# Editing a minibinder against an ECF sigma factor

A lone tryptophan sits among charged and greasy side chains at a mostly helical site on an ECF sigma factor, a bacterial protein that directs RNA polymerase to promoters. All structures and binding effects here come from computation, not from experiment.

Target: MVSTANGIKGTSDNYDLAYSSSKELFTSCLEARERWFQTRERVNAYKLTEGAKTQKFNESVSSTKDPDTMRTVDIRLMLEEDEKRAANAYDKLKETCEYVLYGRNGDSGLSSLVGEDAANIIKFHYIHGMTYEQTASVLCMSIASIFKYARIACETCDTYGLQRVAAGQGIANA

Starting binder: SELKKLVEELQEFLEDFLEYLEEKYGDDAIADASILVKKGEPPAVIIKTKDGKVIKIKEPVEDPEEWDKIYDEITNNN

Co-folded model of the target and the binder:
Amino acid sequence: MVSTANGIKGTSDNYDLAYSSSKELFTSCLEARERWFQTRERVNAYKLTEGAKTQKFNESVSSTKDPDTMRTVDIRLMLEEDEKRAANAYDKLKETCEYVLYGRNGDSGLSSLVGEDAANIIKFHYIHGMTYEQTASVLCMSIASIFKYARIACETCDTYGLQRVAAGQGIANA
Amino acid sequence: SELKKLVEELQEFLEDFLEYLEEKYGDDAIADASILVKKGEPPAVIIKTKDGKVIKIKEPVEDPEEWDKIYDEITNNN
């Protein structure tokens, strides 16, 4: 899950940067996170129902398998695989966004070009799913500054391209 | 560097804290967690709860009794 902390860094050609705009990439990451949460909620909701069904099964005849119990196990496995696929899709987009924000070694990327406030705004809003109001509170910034730096971040990425921004190859906007 | 050491300490705390909550309370109220690093400020752990609250922890907490208090604040505020 936290592959950027202990994962392989420096494999710059592993990232899919073929997006029509930076906002498309960032929004894709947020949407992948939301899809993962939806699949996780389906797993959790099923587990609550499974607990009730399991209790009935344990109270009933133990000499034969209950077909509904076998279907319940199959459904649970299917839902867990769906969640795993959604989590993996989110992880890949998260790693791609982090590469754009910080570069291969964490010392380049958008943060090096337009500053850490802009990078943190993209990180907390698009990667971690916070609203702009929550992000403003966390960063101790006004909501107007949040919108300003979010726009600067996206404009910088669109001006130079995601690959060049990840490499820190652009004119820093002081 | 001093900043890198502080971040590593907070990351270790966060990992231990989340592991503790999972073991003691099961599926937890924590939706996401990250570390905020900002020049000129000490780093902090940012926790987003499942119901959308955001909590900022500015220092590592090493006492498990304090971890239970934090969890109670996370869950008791709704």

Each mutant edits the template, the best binder so far. The first template has no reliable pose on the target.

## D32K/K48Y

What comes of a charge reversal in a loop and a tyrosine in strand 2? D32K/K48Y scores below the template. Neither version docks convincingly, so contacts cannot say why.

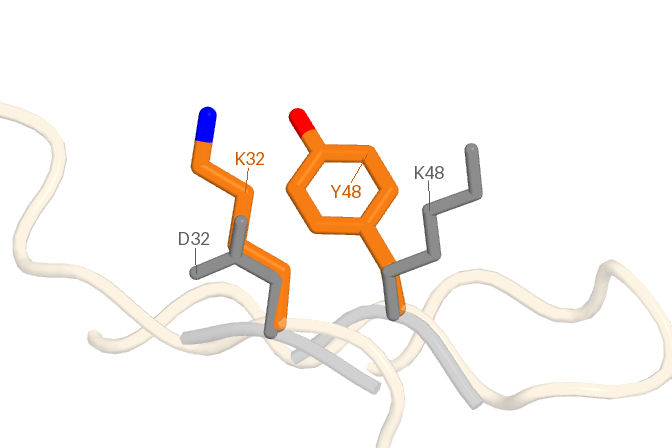
D32K/K48Y, with the old binder overlaid on the new pose: old side chains are gray, new ones orange, and no target residue (blue elsewhere) is near enough to draw. Here and below, any dashes link polar atoms that lie close in one sampled model; the text follows the consensus of the predictions, so the two can differ.

## K38H

How does histidine compare with a loop lysine? K38H is predicted to diminish binding. It gives up a dependable positive charge, but the pose remains too uncertain to interpret.

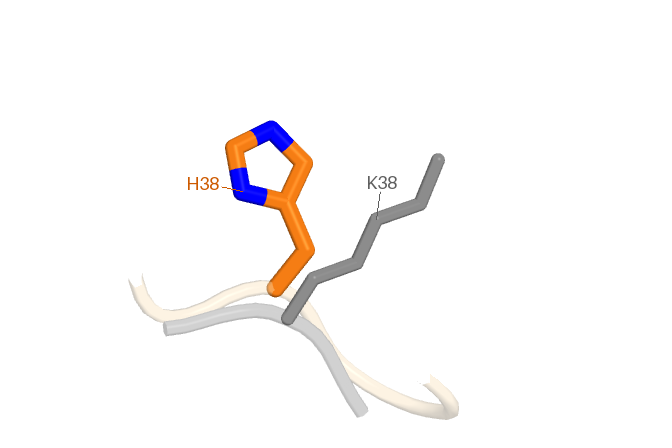
K38H, with the old binder overlaid on the new pose and no target residue in range.

## S34E

What does glutamate do in strand 1? S34E scores below the template, and the added acid brings no settled pose.

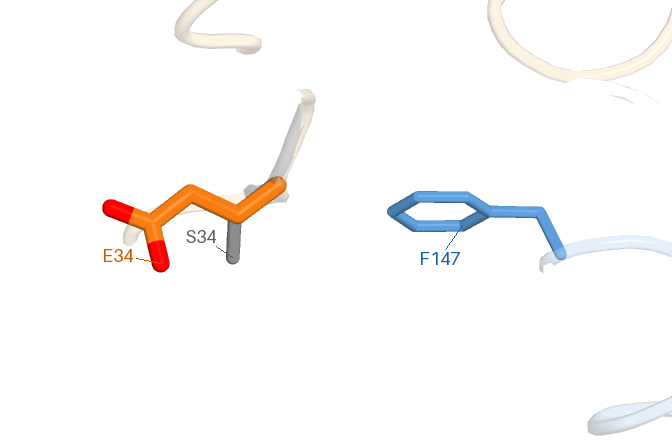
S34E near target F147, with the old binder overlaid on the new pose.

## D32Q

What happens when the loop aspartate turns neutral? D32Q is predicted to diminish binding. Again, there are no trustworthy contacts to explain it.

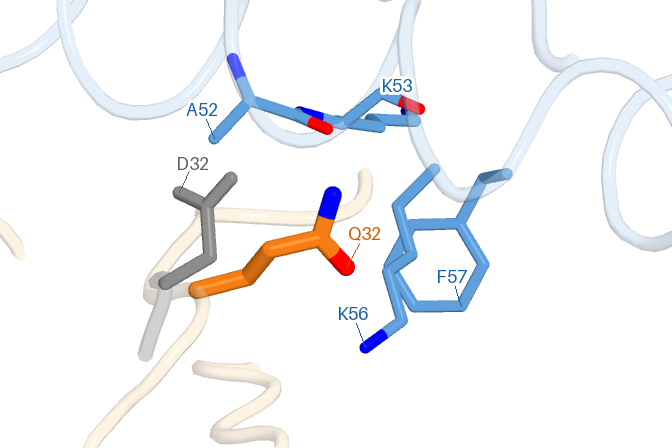
D32Q near target A52, K53, K56 and F57, with the old binder overlaid on the new pose.

## S34D

How does aspartate fare in strand 1? S34D is predicted to boost binding and becomes the template. A credible pose appears, with D34 resting against target K123 and H128, forming a salt bridge to the first and a hydrogen bond to the second. These apparently outweigh the like charge of nearby target E98. Since glutamate gives no such pose, the shorter reach probably matters as well as the charge.

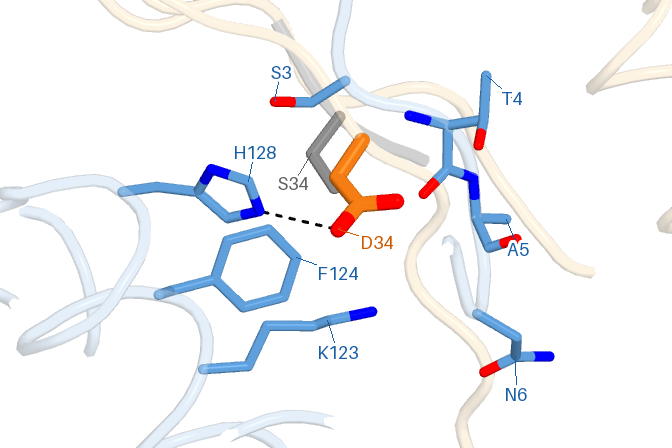
S34D with target residues including K123, F124 and H128.

## K39E/K48L

What follows from replacing two lysines? K39E/K48L scores about level with the template, which stays. Loop position 39 bonds to target E116 through its backbone with either side chain. In strand 2, L48 removes a positive charge near target R33, but gives up lysine's hydrogen bond to the target G129 backbone and its packing on M130. It only grazes the surface, so gains and losses may cancel.

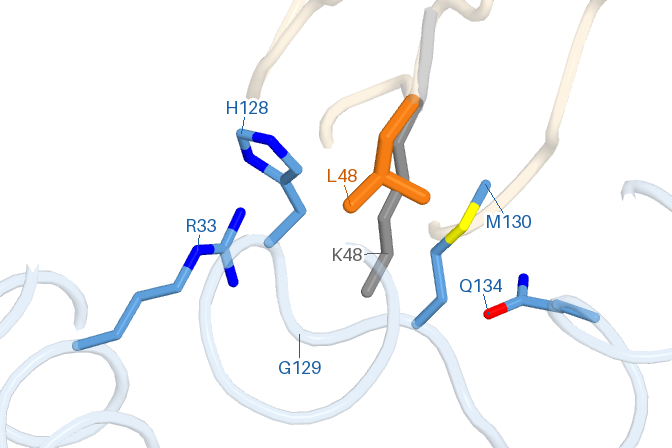
K48L with target R33, H128, G129, M130 and Q134.

## I46L/K48R

How do two conservative swaps in strand 2 play out? I46L/K48R scores far below the template, and the pose becomes unreliable. The template's I46 lies against target F124 and V138, where leucine's different branching may fit poorly. Arginine also keeps a positive charge near target R33. Either edit could be responsible.

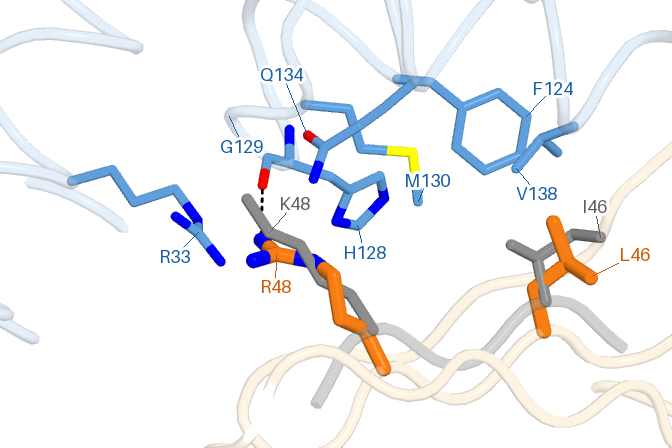
I46L/K48R with target residues including R33, F124, M130 and V138.

## L18M

What does methionine do in helix 1? L18M leaves predicted binding essentially unchanged and is not kept. Neither side chain touches the target consistently.

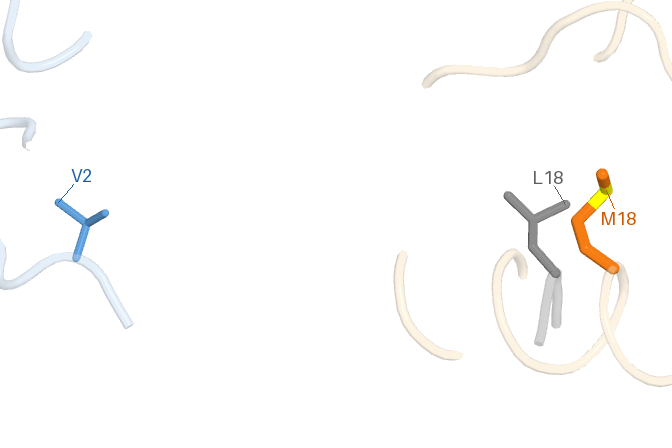
L18M near target V2.

## K38R/I46N

What about arginine in the loop and asparagine in strand 2? K38R/I46N is predicted to diminish binding sharply, leaving no dependable pose. The template's K38 forms a salt bridge with target D117 and a hydrogen bond to the L139 backbone, which bulkier arginine might not reproduce. Asparagine puts a polar group where I46 meets greasy target F124 and V138. The two effects cannot be separated.

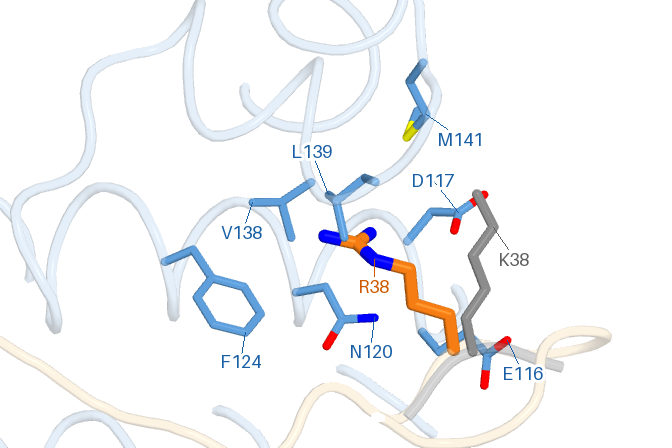
K38R laid onto the template's pose, with target residues including E116, D117 and L139.

## D34S/I46H

How does the binder respond to serine at 34 and histidine at 46? D34S/I46H scores far below the template, with no credible docking. Serine cannot make the salt bridge to target K123, and histidine is a more polar partner for F124 and V138. The starting binder also has S34 and lacks a firm pose, so that reversal alone could suffice.

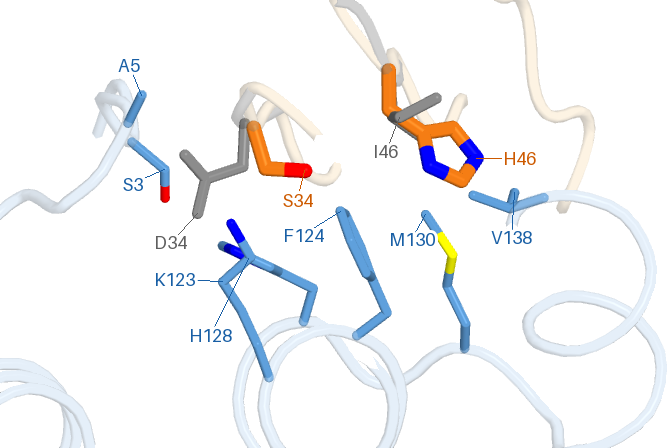
D34S/I46H laid onto the template's pose, with target residues including K123, F124, H128 and V138.

## K50E/G52N

What do a loop acid and a strand 3 amide contribute? K50E/G52N is predicted to boost binding, and both edits carry forward. Where K50 has no steady partner, E50 forms a salt bridge with target R40. N52 keeps glycine's backbone hydrogen bond to target Q134 and adds one through its side chain. Either gain may offset binder K38 losing contact with target E116 and L139.

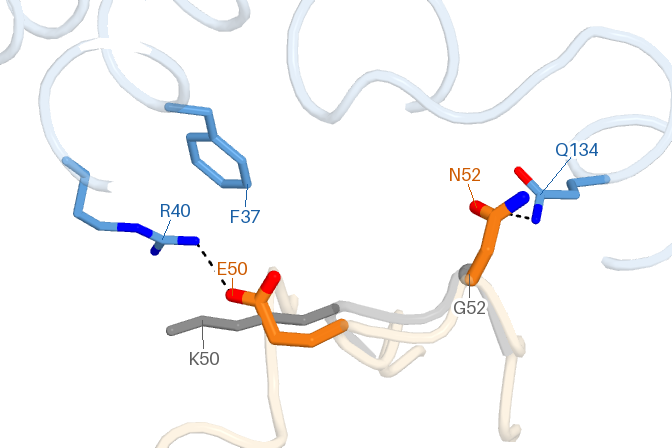
K50E/G52N with target F37, R40 and Q134.

## E41L

What happens when a loop glutamate turns hydrophobic? E41L scores above the template and replaces it. E41 has no lasting contact, whereas leucine settles against target L139 and C140, plausibly burying nonpolar surface. Binder L36 loses touch with L139, while binder K38 regains its contacts with E116 and L139.

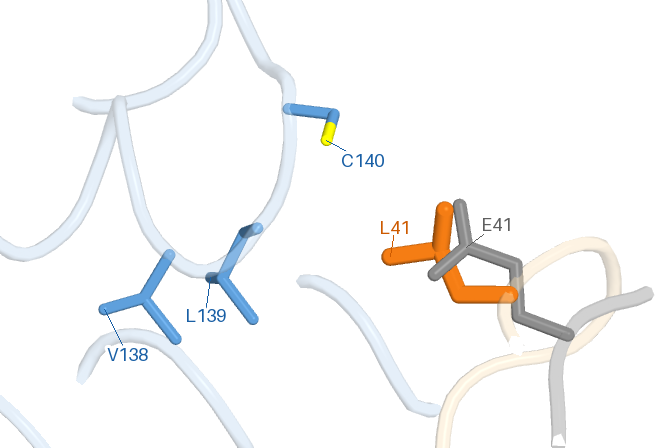
E41L with target V138, L139 and C140.

## V37P/K56Q

How do a loop proline and a strand 3 glutamine perform? V37P/K56Q is predicted to diminish binding greatly. V37 makes a backbone hydrogen bond to target N120, while proline, which has no backbone NH, merely leans on it. That loss is the likelier cause, since position 56 only brushes target V138 either way, but the edits are not tested apart.

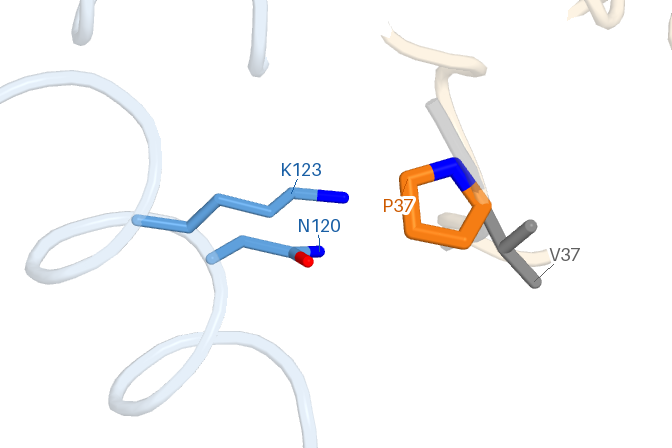
V37P with target N120 and K123.

## A33Q/D34K

What do glutamine and lysine do side by side in strand 1? A33Q/D34K scores far below the template, and no firm pose survives. Lysine puts a positive charge where aspartate pairs with target K123, suggesting repulsion. Glutamine adds bulk where alanine skims target H128, and may contribute too.

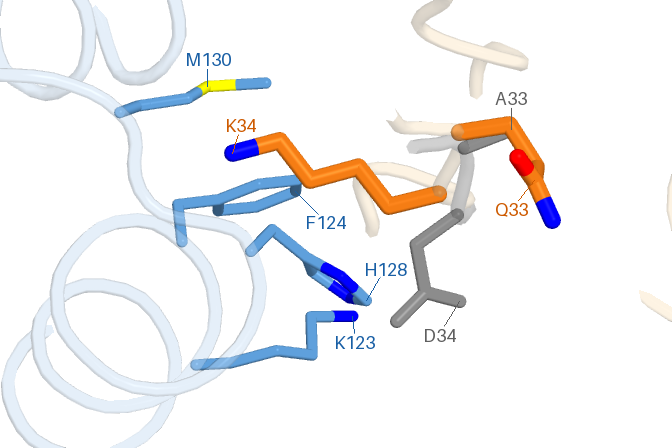
A33Q/D34K laid onto the template's pose, with target K123, F124, H128 and M130.

## K38E/K48P

What follows from an acid at 38 and proline at 48? With K38E/K48P, the score falls far below the template's and the pose becomes uncertain. Glutamate would face acidic target E116 and D117, forfeiting lysine's salt bridge. Proline removes the side chain that reaches target G129 and may distort strand 2. Either could be costly.

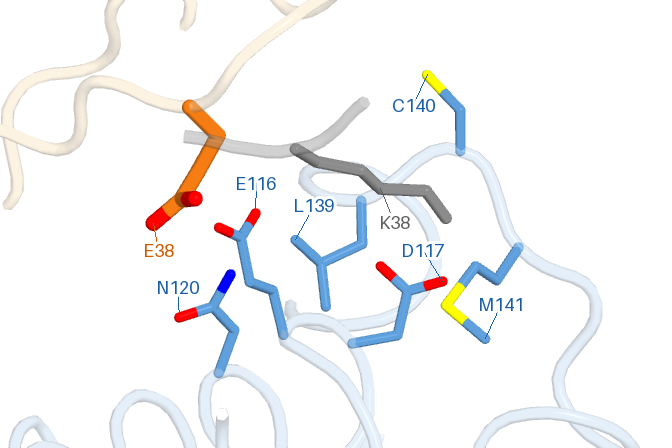
K38E with target residues including E116, D117 and L139.

## L6Q/K48I

What about glutamine in helix 1 and isoleucine in strand 2? L6Q/K48I is predicted to boost binding, and both edits are kept. I48 gives up the hydrogen bond to target G129, but removes the like charge near R33 and nestles against H128 and M130. Leucine only grazes this area, so shape seems to matter. Elsewhere, binder D28 gains a backbone hydrogen bond to target R40, binder E50 presses against F37 and R40, and binder I46 leaves M130. Position 6 has no steady target contact, making K48I the likelier contributor, though it is not isolated.

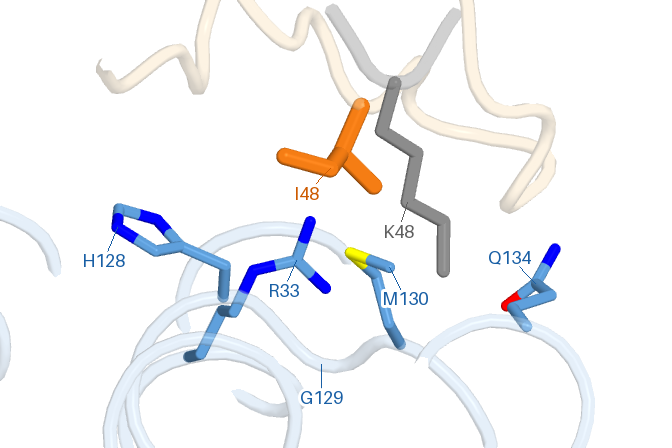
K48I with target R33, H128, G129, M130 and Q134.

## The resulting complex

The best design overall carries L6Q/S34D/E41L/K48I/K50E/G52N. It scores far above the starting binder and has a confidently predicted interface.

Final binder: SELKKQVEELQEFLEDFLEYLEEKYGDDAIADADILVKKGLPPAVIIITEDNKVIKIKEPVEDPEEWDKIYDEITNNN

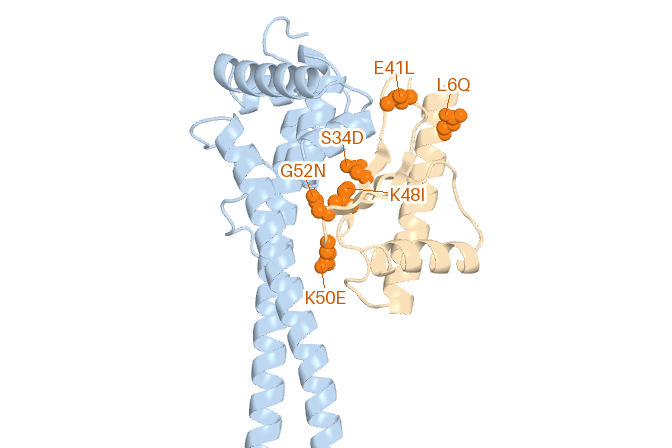
The final complex, with the target pale blue, the binder pale orange and the changed side chains as orange spheres.

## What this target wants

The predictions favor a short acid at binder position 34, facing target K123 and H128. Other charges pair off around it: binder D32 with target R33, binder D28 and E50 with target R40, and binder K38 with target D117.

They also favor nonpolar cover, with binder L36 and I46 on target F124 and V138, L41 on L139 and C140, and I48 on H128 and M130. Binder A31 meets the target's tryptophan, W36. Hydrogen bonds complete the interface, from the backbone of binder V37 to target N120 and from binder N52 to target Q134.

The models argue against serine, glutamate or lysine at 34, replacing K38 or I46, and proline at 37 or 48, although most of these warnings rest on paired edits.